# Substitutions in a nanobody against Geobacter FlgN

The binder covers a helical surface of the flagellar biosynthesis protein FlgN from Geobacter. One stretch near the N-terminus offers small residues, a leucine and neighbouring glutamates, and a later stretch adds leucines, a phenylalanine, a serine and an aspartate. All structures and binding effects here are inferred by computation, not observed.

Target sequence: MTAADLTALLASGEELYNLLLSEAEALLRNFDTNSAEDFEQAVACRERIMTSLDDFNGRLSALSSQGSGHGDAEQLLSSFHRLQEESTKKIVELDSLVIALARERLVTLGEEMSALARGKSALHSYEGGREERHNMSRTA

Starting nanobody (VHH, 113 residues): QVQLQESGGGLVQAGGSLRLSCAASGNIFEYYGMGWYRQAPGKEREFVAAILGFGPTAYADSVKGRFTISRDNAKNTVYLQMNSLKPEDTAVYYCASESWKYWGQGTQVTVSS

Numbering is sequential along each chain and follows no antibody scheme. The covered surface includes target T7, L10, A11, E14, E15 and N18 in the first stretch, and D72, L76, S79, F80 and L83 in the second. Each step alters the binder and is compared with the baseline, the best design up to that point.

## Step 1: Y to K at position 31, Y to N at position 32

The pair gives a predicted gain and becomes the baseline. These CDR1 tyrosines contribute little: Y31 has no lasting contact, and Y32 only grazes target E14. Now K31 brushes target E14 and N18, while N32 rests against target E15 and hydrogen bonds to N18. The backbone of binder G33 also gains a hydrogen bond to target E14. Polar side chains appear to suit this polar patch, though neither substitution can be credited alone.

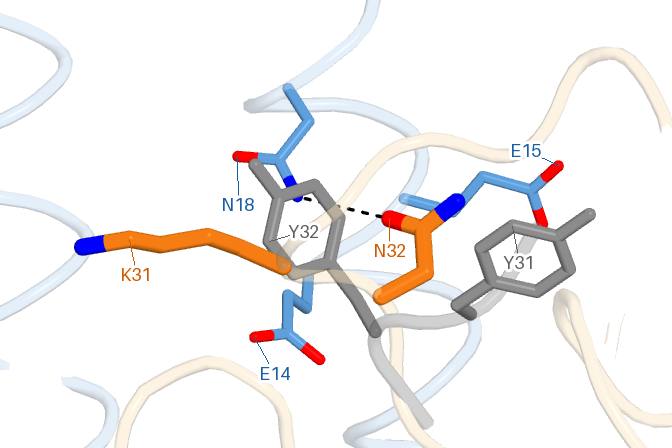
Y to K at 31 and Y to N at 32 near target E14, E15 and N18, with old side chains gray, new ones orange and target residues blue. Here and below, any dashes link polar atoms that lie close in one sampled model; a bond that most other predictions lack is treated as absent in the text.

## Step 2: T to F at position 57

A large predicted loss follows, and the baseline stands. Binder T57, in CDR2, has only a glancing contact with target L76. With phenylalanine there, the complex cannot be placed reliably. So faint an original contact does not explain the loss.

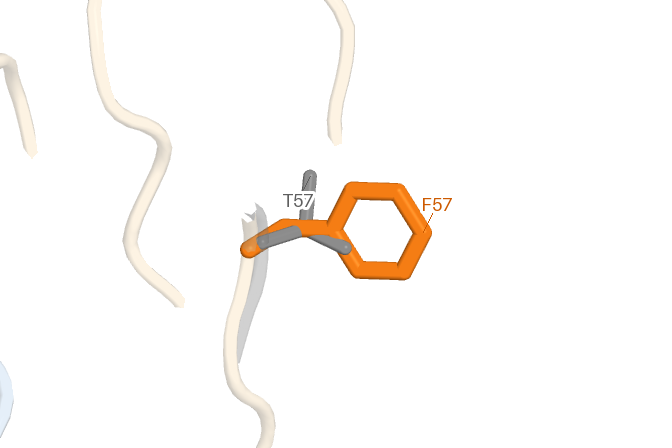
T to F at 57, overlaid on the baseline pose, with no target residue near enough to draw.

## Step 3: G to R at position 33

Arginine brings a large predicted loss and is dropped. Binder G33 hydrogen bonds to target E14 through its backbone, and the variant has no dependable binding geometry. Although arginine could pair with a glutamate, its long side chain probably does not fit where the main chain lies so close to the target.

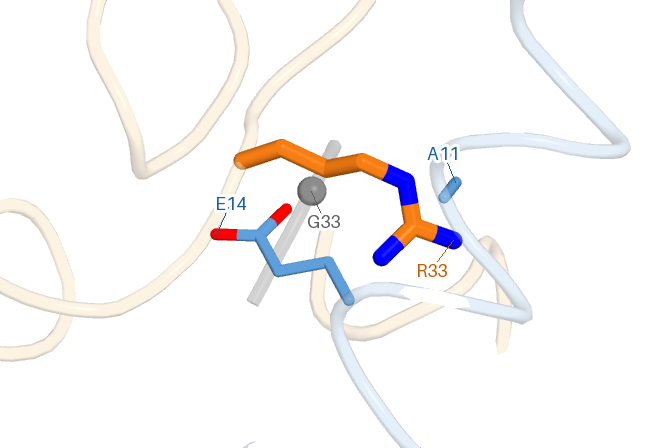
G to R at 33, with target A11 and E14.

## Step 4: F to H at position 54, S to K at position 99

The result is a predicted loss, so neither is kept. Binder F54, in CDR2, lies against target E14, S79, F80 and L83. Histidine retains these contacts and the backbone bond to E14, and adds hydrogen bonds to E14 and S79. In CDR3, K99 stays beside target S12 but lacks the serine's hydrogen bond to E15.

Binder N32 and G33 also lose their bonds to target N18 and E14, and binder L52 leaves target T7. New hydrogen bonds at one site may not repay those broken elsewhere.

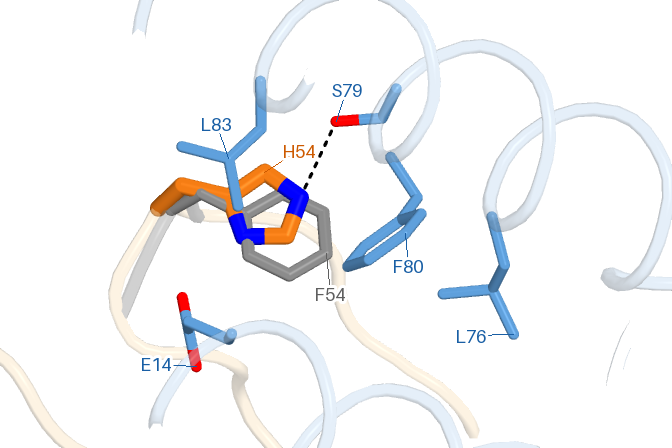
F to H at 54, with target E14, L76, S79, F80 and L83.

## Step 5: F to E at position 29, K to A at position 101

This pair also produces a predicted loss and is set aside. In the baseline, binder F29 leans on target S22, and binder K101 forms a salt bridge with target E15. E29 only skims S22, and A101 makes no lasting contact. Adding a negative charge while removing a positive one plausibly suits this acidic surface poorly, but the effects are not separated.

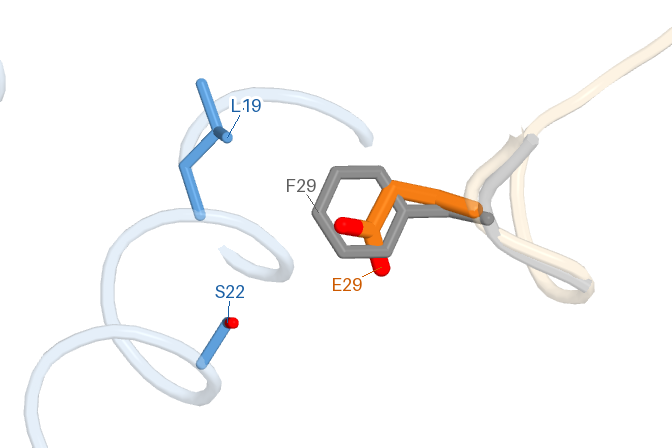
F to E at 29, with target L19 and S22.

## Step 6: L to Y at position 52, K to Y at position 101

The predicted loss is large, leaving the baseline unchanged. Binder L52, in CDR2, sits on the largely nonpolar patch of target T7, L10 and A11. One tyrosine would bring a hydroxyl there, and the other cannot form K101's salt bridge to target E15. No reliable pose emerges to show which matters more.

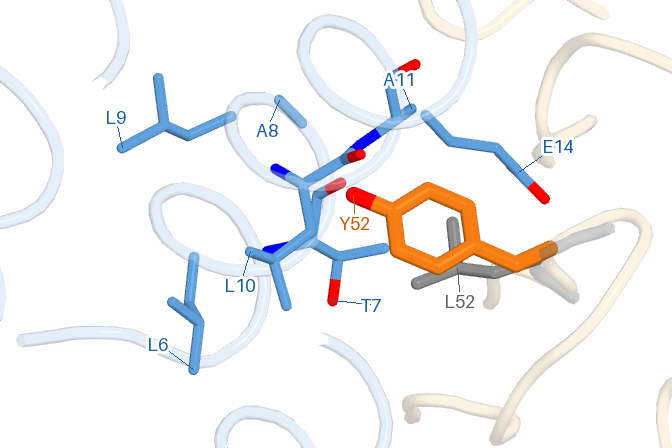
L to Y at 52, overlaid on the baseline pose, with target T7, L10, A11, E14 and their neighbours.

## Step 7: L to R at position 52, K to H at position 101

These substitutions are discarded after a large predicted loss. The model again finds no trustworthy placement. Arginine would put a charge where leucine meets target T7, L10 and A11, while histidine, shorter and mostly neutral, is a poor replacement for the lysine paired with target E15. Either could contribute.

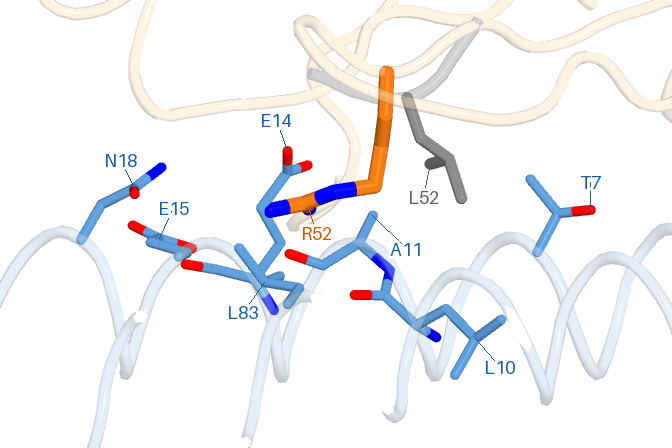
L to R at 52, overlaid on the baseline pose, with target residues including T7, L10, A11 and E14.

## Step 8: K to M at position 31, G to H at position 53

The baseline stays, as this variant shows a large predicted loss. Binder K31 has only light contact with target E14 and N18, whereas G53 bonds to E14 through its backbone. The variant's position on the target is uncertain. A ring in place of glycine might crowd or reshape CDR2, though the methionine cannot be excluded.

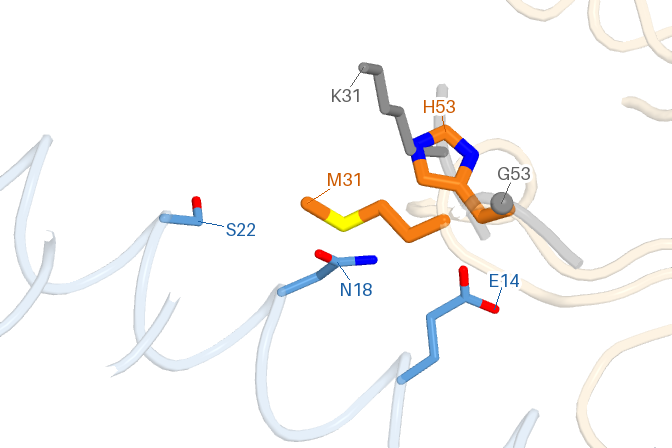
K to M at 31 and G to H at 53, with target E14, N18 and S22.

## Step 9: N to F at position 32, E to F at position 98

The prediction is essentially unchanged, and the baseline is retained. F32 gives up the asparagine's contact with target E15 and its hydrogen bond to N18, merely grazing E14. In CDR3, F98 lies against target E15, where binder E98 held a like charge. Relief of that repulsion may offset the lost hydrogen bond.

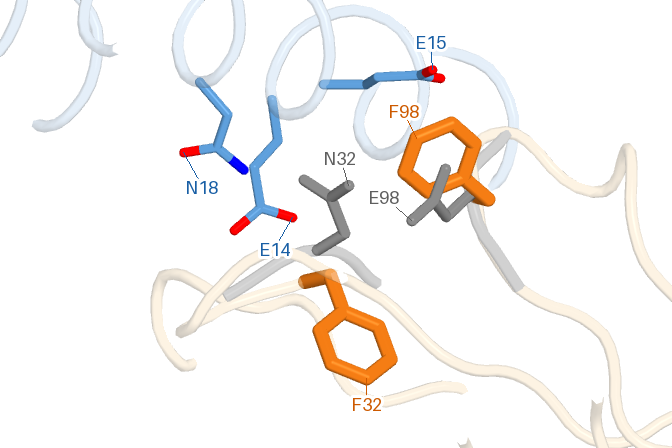
N to F at 32 and E to F at 98, with target E14, E15 and N18.

## Step 10: L to F at position 52

This single substitution yields a predicted gain and enters the baseline. Phenylalanine keeps the leucine's contacts with target T7, L10 and A11 and extends to E14 and L76. Binder F47, in the framework, now meets target T7, and binder F54 meets target L76. The larger nonpolar ring seems to fill the space between the two helical stretches more completely.

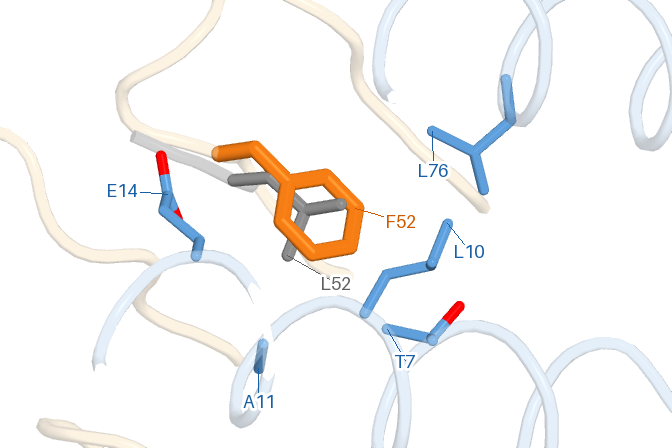
L to F at 52, with target T7, L10, A11, E14 and L76.

## Step 11: F to Y at position 52

Tyrosine causes a large predicted loss and is not kept. The phenylalanine's fit against target T7, L10, A11, E14 and L76 gives way to an unresolved pose. Only a hydroxyl has been added, which suggests that the site lacks either room or a hydrogen-bond partner for it. Tyrosine alone might therefore account for step 6.

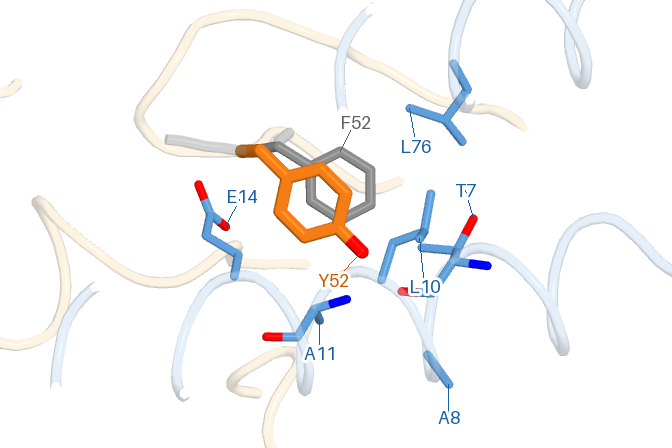
F to Y at 52, overlaid on the baseline pose, with target T7, A8, L10, A11, E14 and L76.

## Step 12: N to G at position 32, F to I at position 54

Together these give a large predicted loss, and both are dropped. No dependable complex is modelled. Glycine removes the side chain that bonds to target N18, and branched isoleucine may not reproduce the flat ring's coverage of target L76, S79, F80 and L83. Their shares of the loss are unknown.

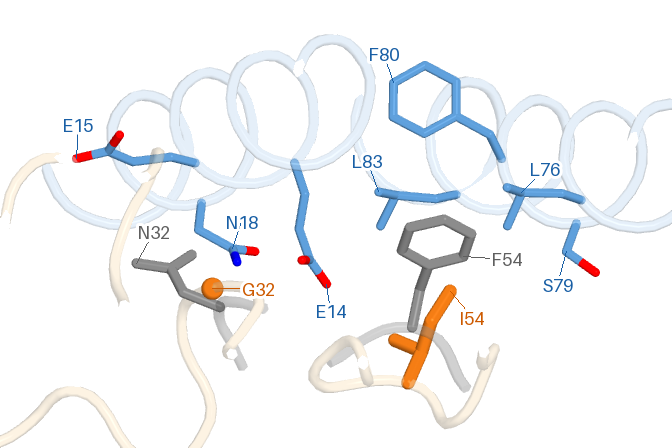
N to G at 32 and F to I at 54, overlaid on the baseline pose, with target E14, E15, N18, L76, S79, F80 and L83.

## Step 13: A to Q at position 50, F to W at position 52

The outcome is a large predicted loss, so F52 and A50 remain. The binder shifts. W52 keeps target L10 and E14 but trades T7, A11 and L76 for S79, F80 and L83, hydrogen bonding to S79. Q50 brushes target T7, as the alanine did, and also L76. Binder N32 leaves target E15, and binder F47 leaves target A4 and T7. The added bulk probably cannot fit the original arrangement.

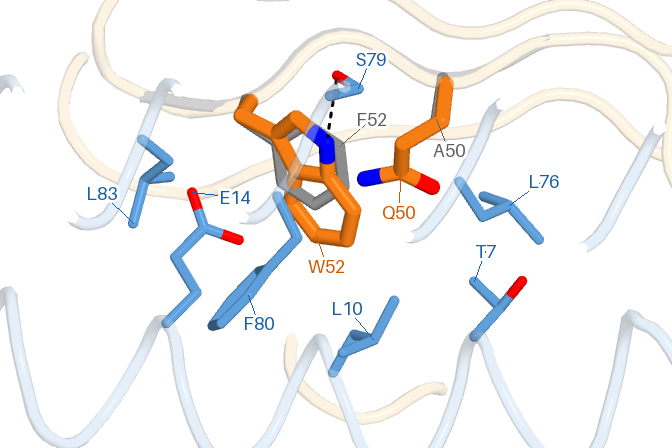
A to Q at 50 and F to W at 52, with the old binder overlaid on the new pose, near target T7, L10, E14, L76, S79, F80 and L83.

## Step 14: F to L at position 52, Y to L at position 59

A predicted loss keeps this pair out of the baseline. The restored L52 reaches only target T7 and A11. Position 59 stays peripheral: tyrosine skims target A3, and leucine skims A3 and D72. The contacts that binder F47 and F54 gained in step 10 disappear, as does that of binder W100 with target A11. This agrees with the value of F52, although L59 may play a part.

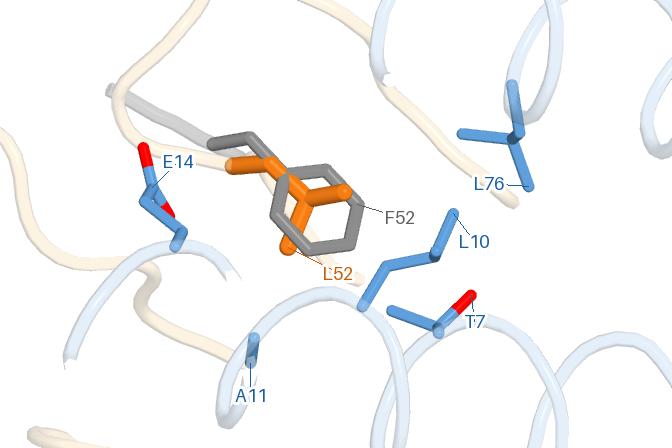
F to L at 52, with target T7, L10, A11, E14 and L76.

## Step 15: P to S at position 56, W to T at position 100

The variant suffers a large predicted loss and is abandoned. In CDR2, S56 exchanges the proline's packing against target L76 and S79 for a hydrogen bond to S79. In CDR3, T100 holds no lasting contact where tryptophan covered target A8 and A11.

Binder E98 moves from near target E15 onto T7 and A11, S99 leaves target S12, and K101 loses its salt bridge to target E15. The proline and tryptophan may help position their loops as well as cover nonpolar surface.

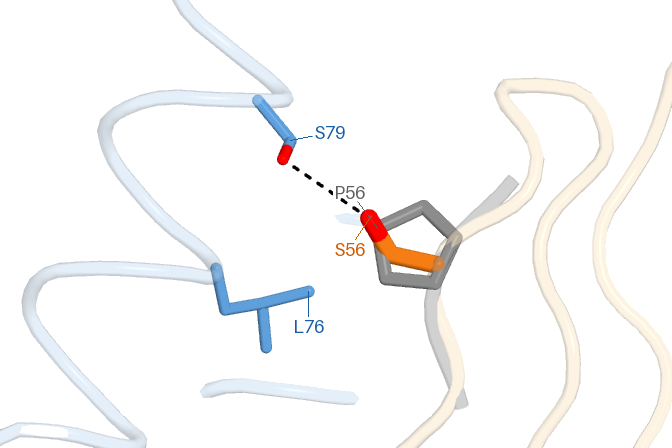
P to S at 56, with target L76 and S79.

## Step 16: N to S at position 32, F to P at position 52

Here too the predicted loss is large, and the baseline holds. The binder adopts a different pose, with P52 against target L97 and A100 and S32 grazing target E104. Proline removes the central ring and constrains the backbone, while serine shortens the side chain that reached target N18. Together they apparently no longer favor the original site.

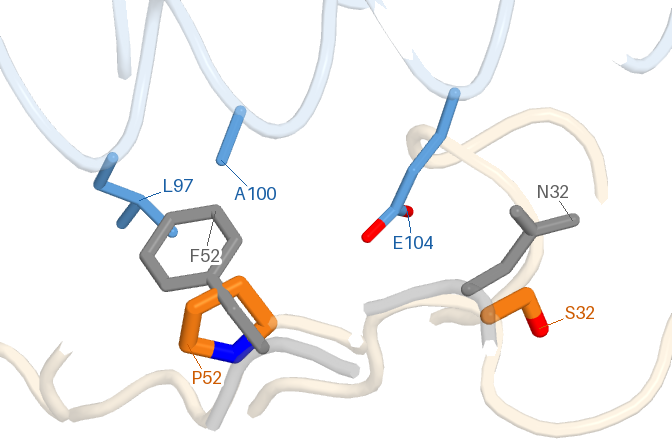
N to S at 32 and F to P at 52, with the old binder overlaid on the new pose, near target L97, A100 and E104.

## Step 17: G to A at position 33, A to N at position 58

These substitutions deliver a predicted gain and are carried forward. A33 preserves the backbone bond to target E14 and sets its methyl against target A11, consistent with room for a small group but not the arginine of step 3. In CDR2, where A58 only brushed target T7, N58 hydrogen bonds to it and rests against L76. Binder F54 loses target L76 and binder P56 loses target S79, apparently a tolerable exchange. Neither substitution is tested alone.

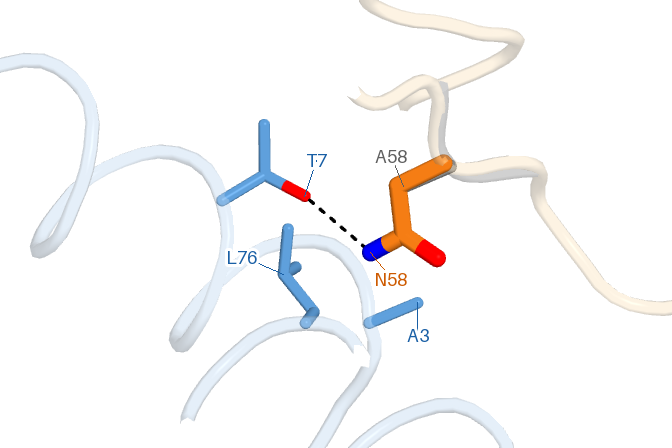
A to N at 58, with target A3, T7 and L76.

## Step 18: F to R at position 54, S to P at position 99

A large predicted loss leaves the baseline as it is. R54 forms a salt bridge with target E86 and still meets L83, but gives up S79, F80 and E14, including the backbone bond. P99 touches target S12 and E15 without the serine's hydrogen bond. Binder F47 and P56 also separate from target A3 and L76, respectively. The new charge pair does not seem to compensate for these losses.

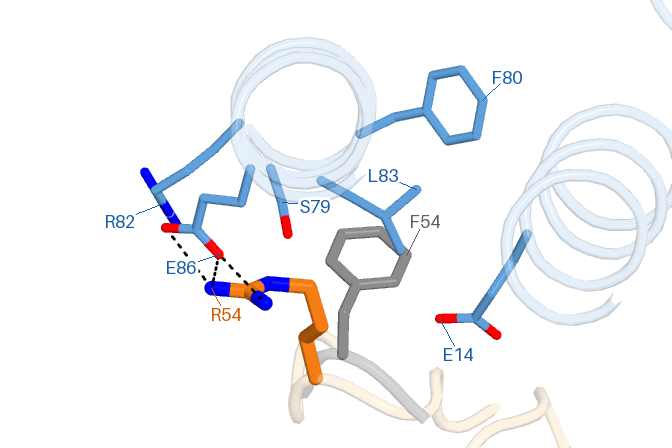
F to R at 54, with target E14, S79, F80, R82, L83 and E86.

## The resulting design

The best design comes from step 17 and carries K31, N32, A33, F52 and N58. It shows a large predicted gain over the start, and its interface is modelled with confidence.

Final sequence: QVQLQESGGGLVQAGGSLRLSCAASGNIFEKNAMGWYRQAPGKEREFVAAIFGFGPTNYADSVKGRFTISRDNAKNTVYLQMNSLKPEDTAVYYCASESWKYWGQGTQVTVSS

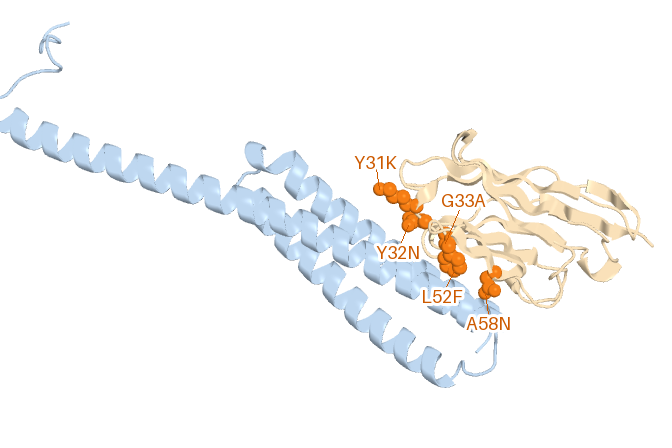
The whole final complex, with the target pale blue, the binder pale orange and side chains that differ from the start as orange spheres.

## What this target wants from a binder

The predictions favor a nonpolar centre in CDR2. The clearest case is phenylalanine at binder position 52, spanning target T7, L10, A11, E14 and L76. Leucine does less well, tyrosine does much worse, and variants containing tryptophan, arginine or proline also fare badly. Binder F54 covers target S79, F80 and L83, P56 meets L76, W100 covers A8 and A11, and F47 covers A3, A4 and T7. Replacements at 54, 56 and 100 all accompany predicted losses, though always alongside another substitution.

Target E14 is held by the backbone of binder positions 33, 53 and 54, and the predictions favor small residues at the first two. Around this centre they favor compact polar side chains: binder N32 for target N18, N58 for T7 and S99 for E15. Binder K31 adds a backbone bond to target N18, and K64 pairs with target D72. Binder E98 remains near the like charge of target E15, with no benefit established for replacing it.

The changes to avoid, on these predictions, are a long side chain at 33, phenylalanine at 57, a hydroxyl on the ring at 52, and trading nonpolar coverage for an isolated hydrogen bond or salt bridge.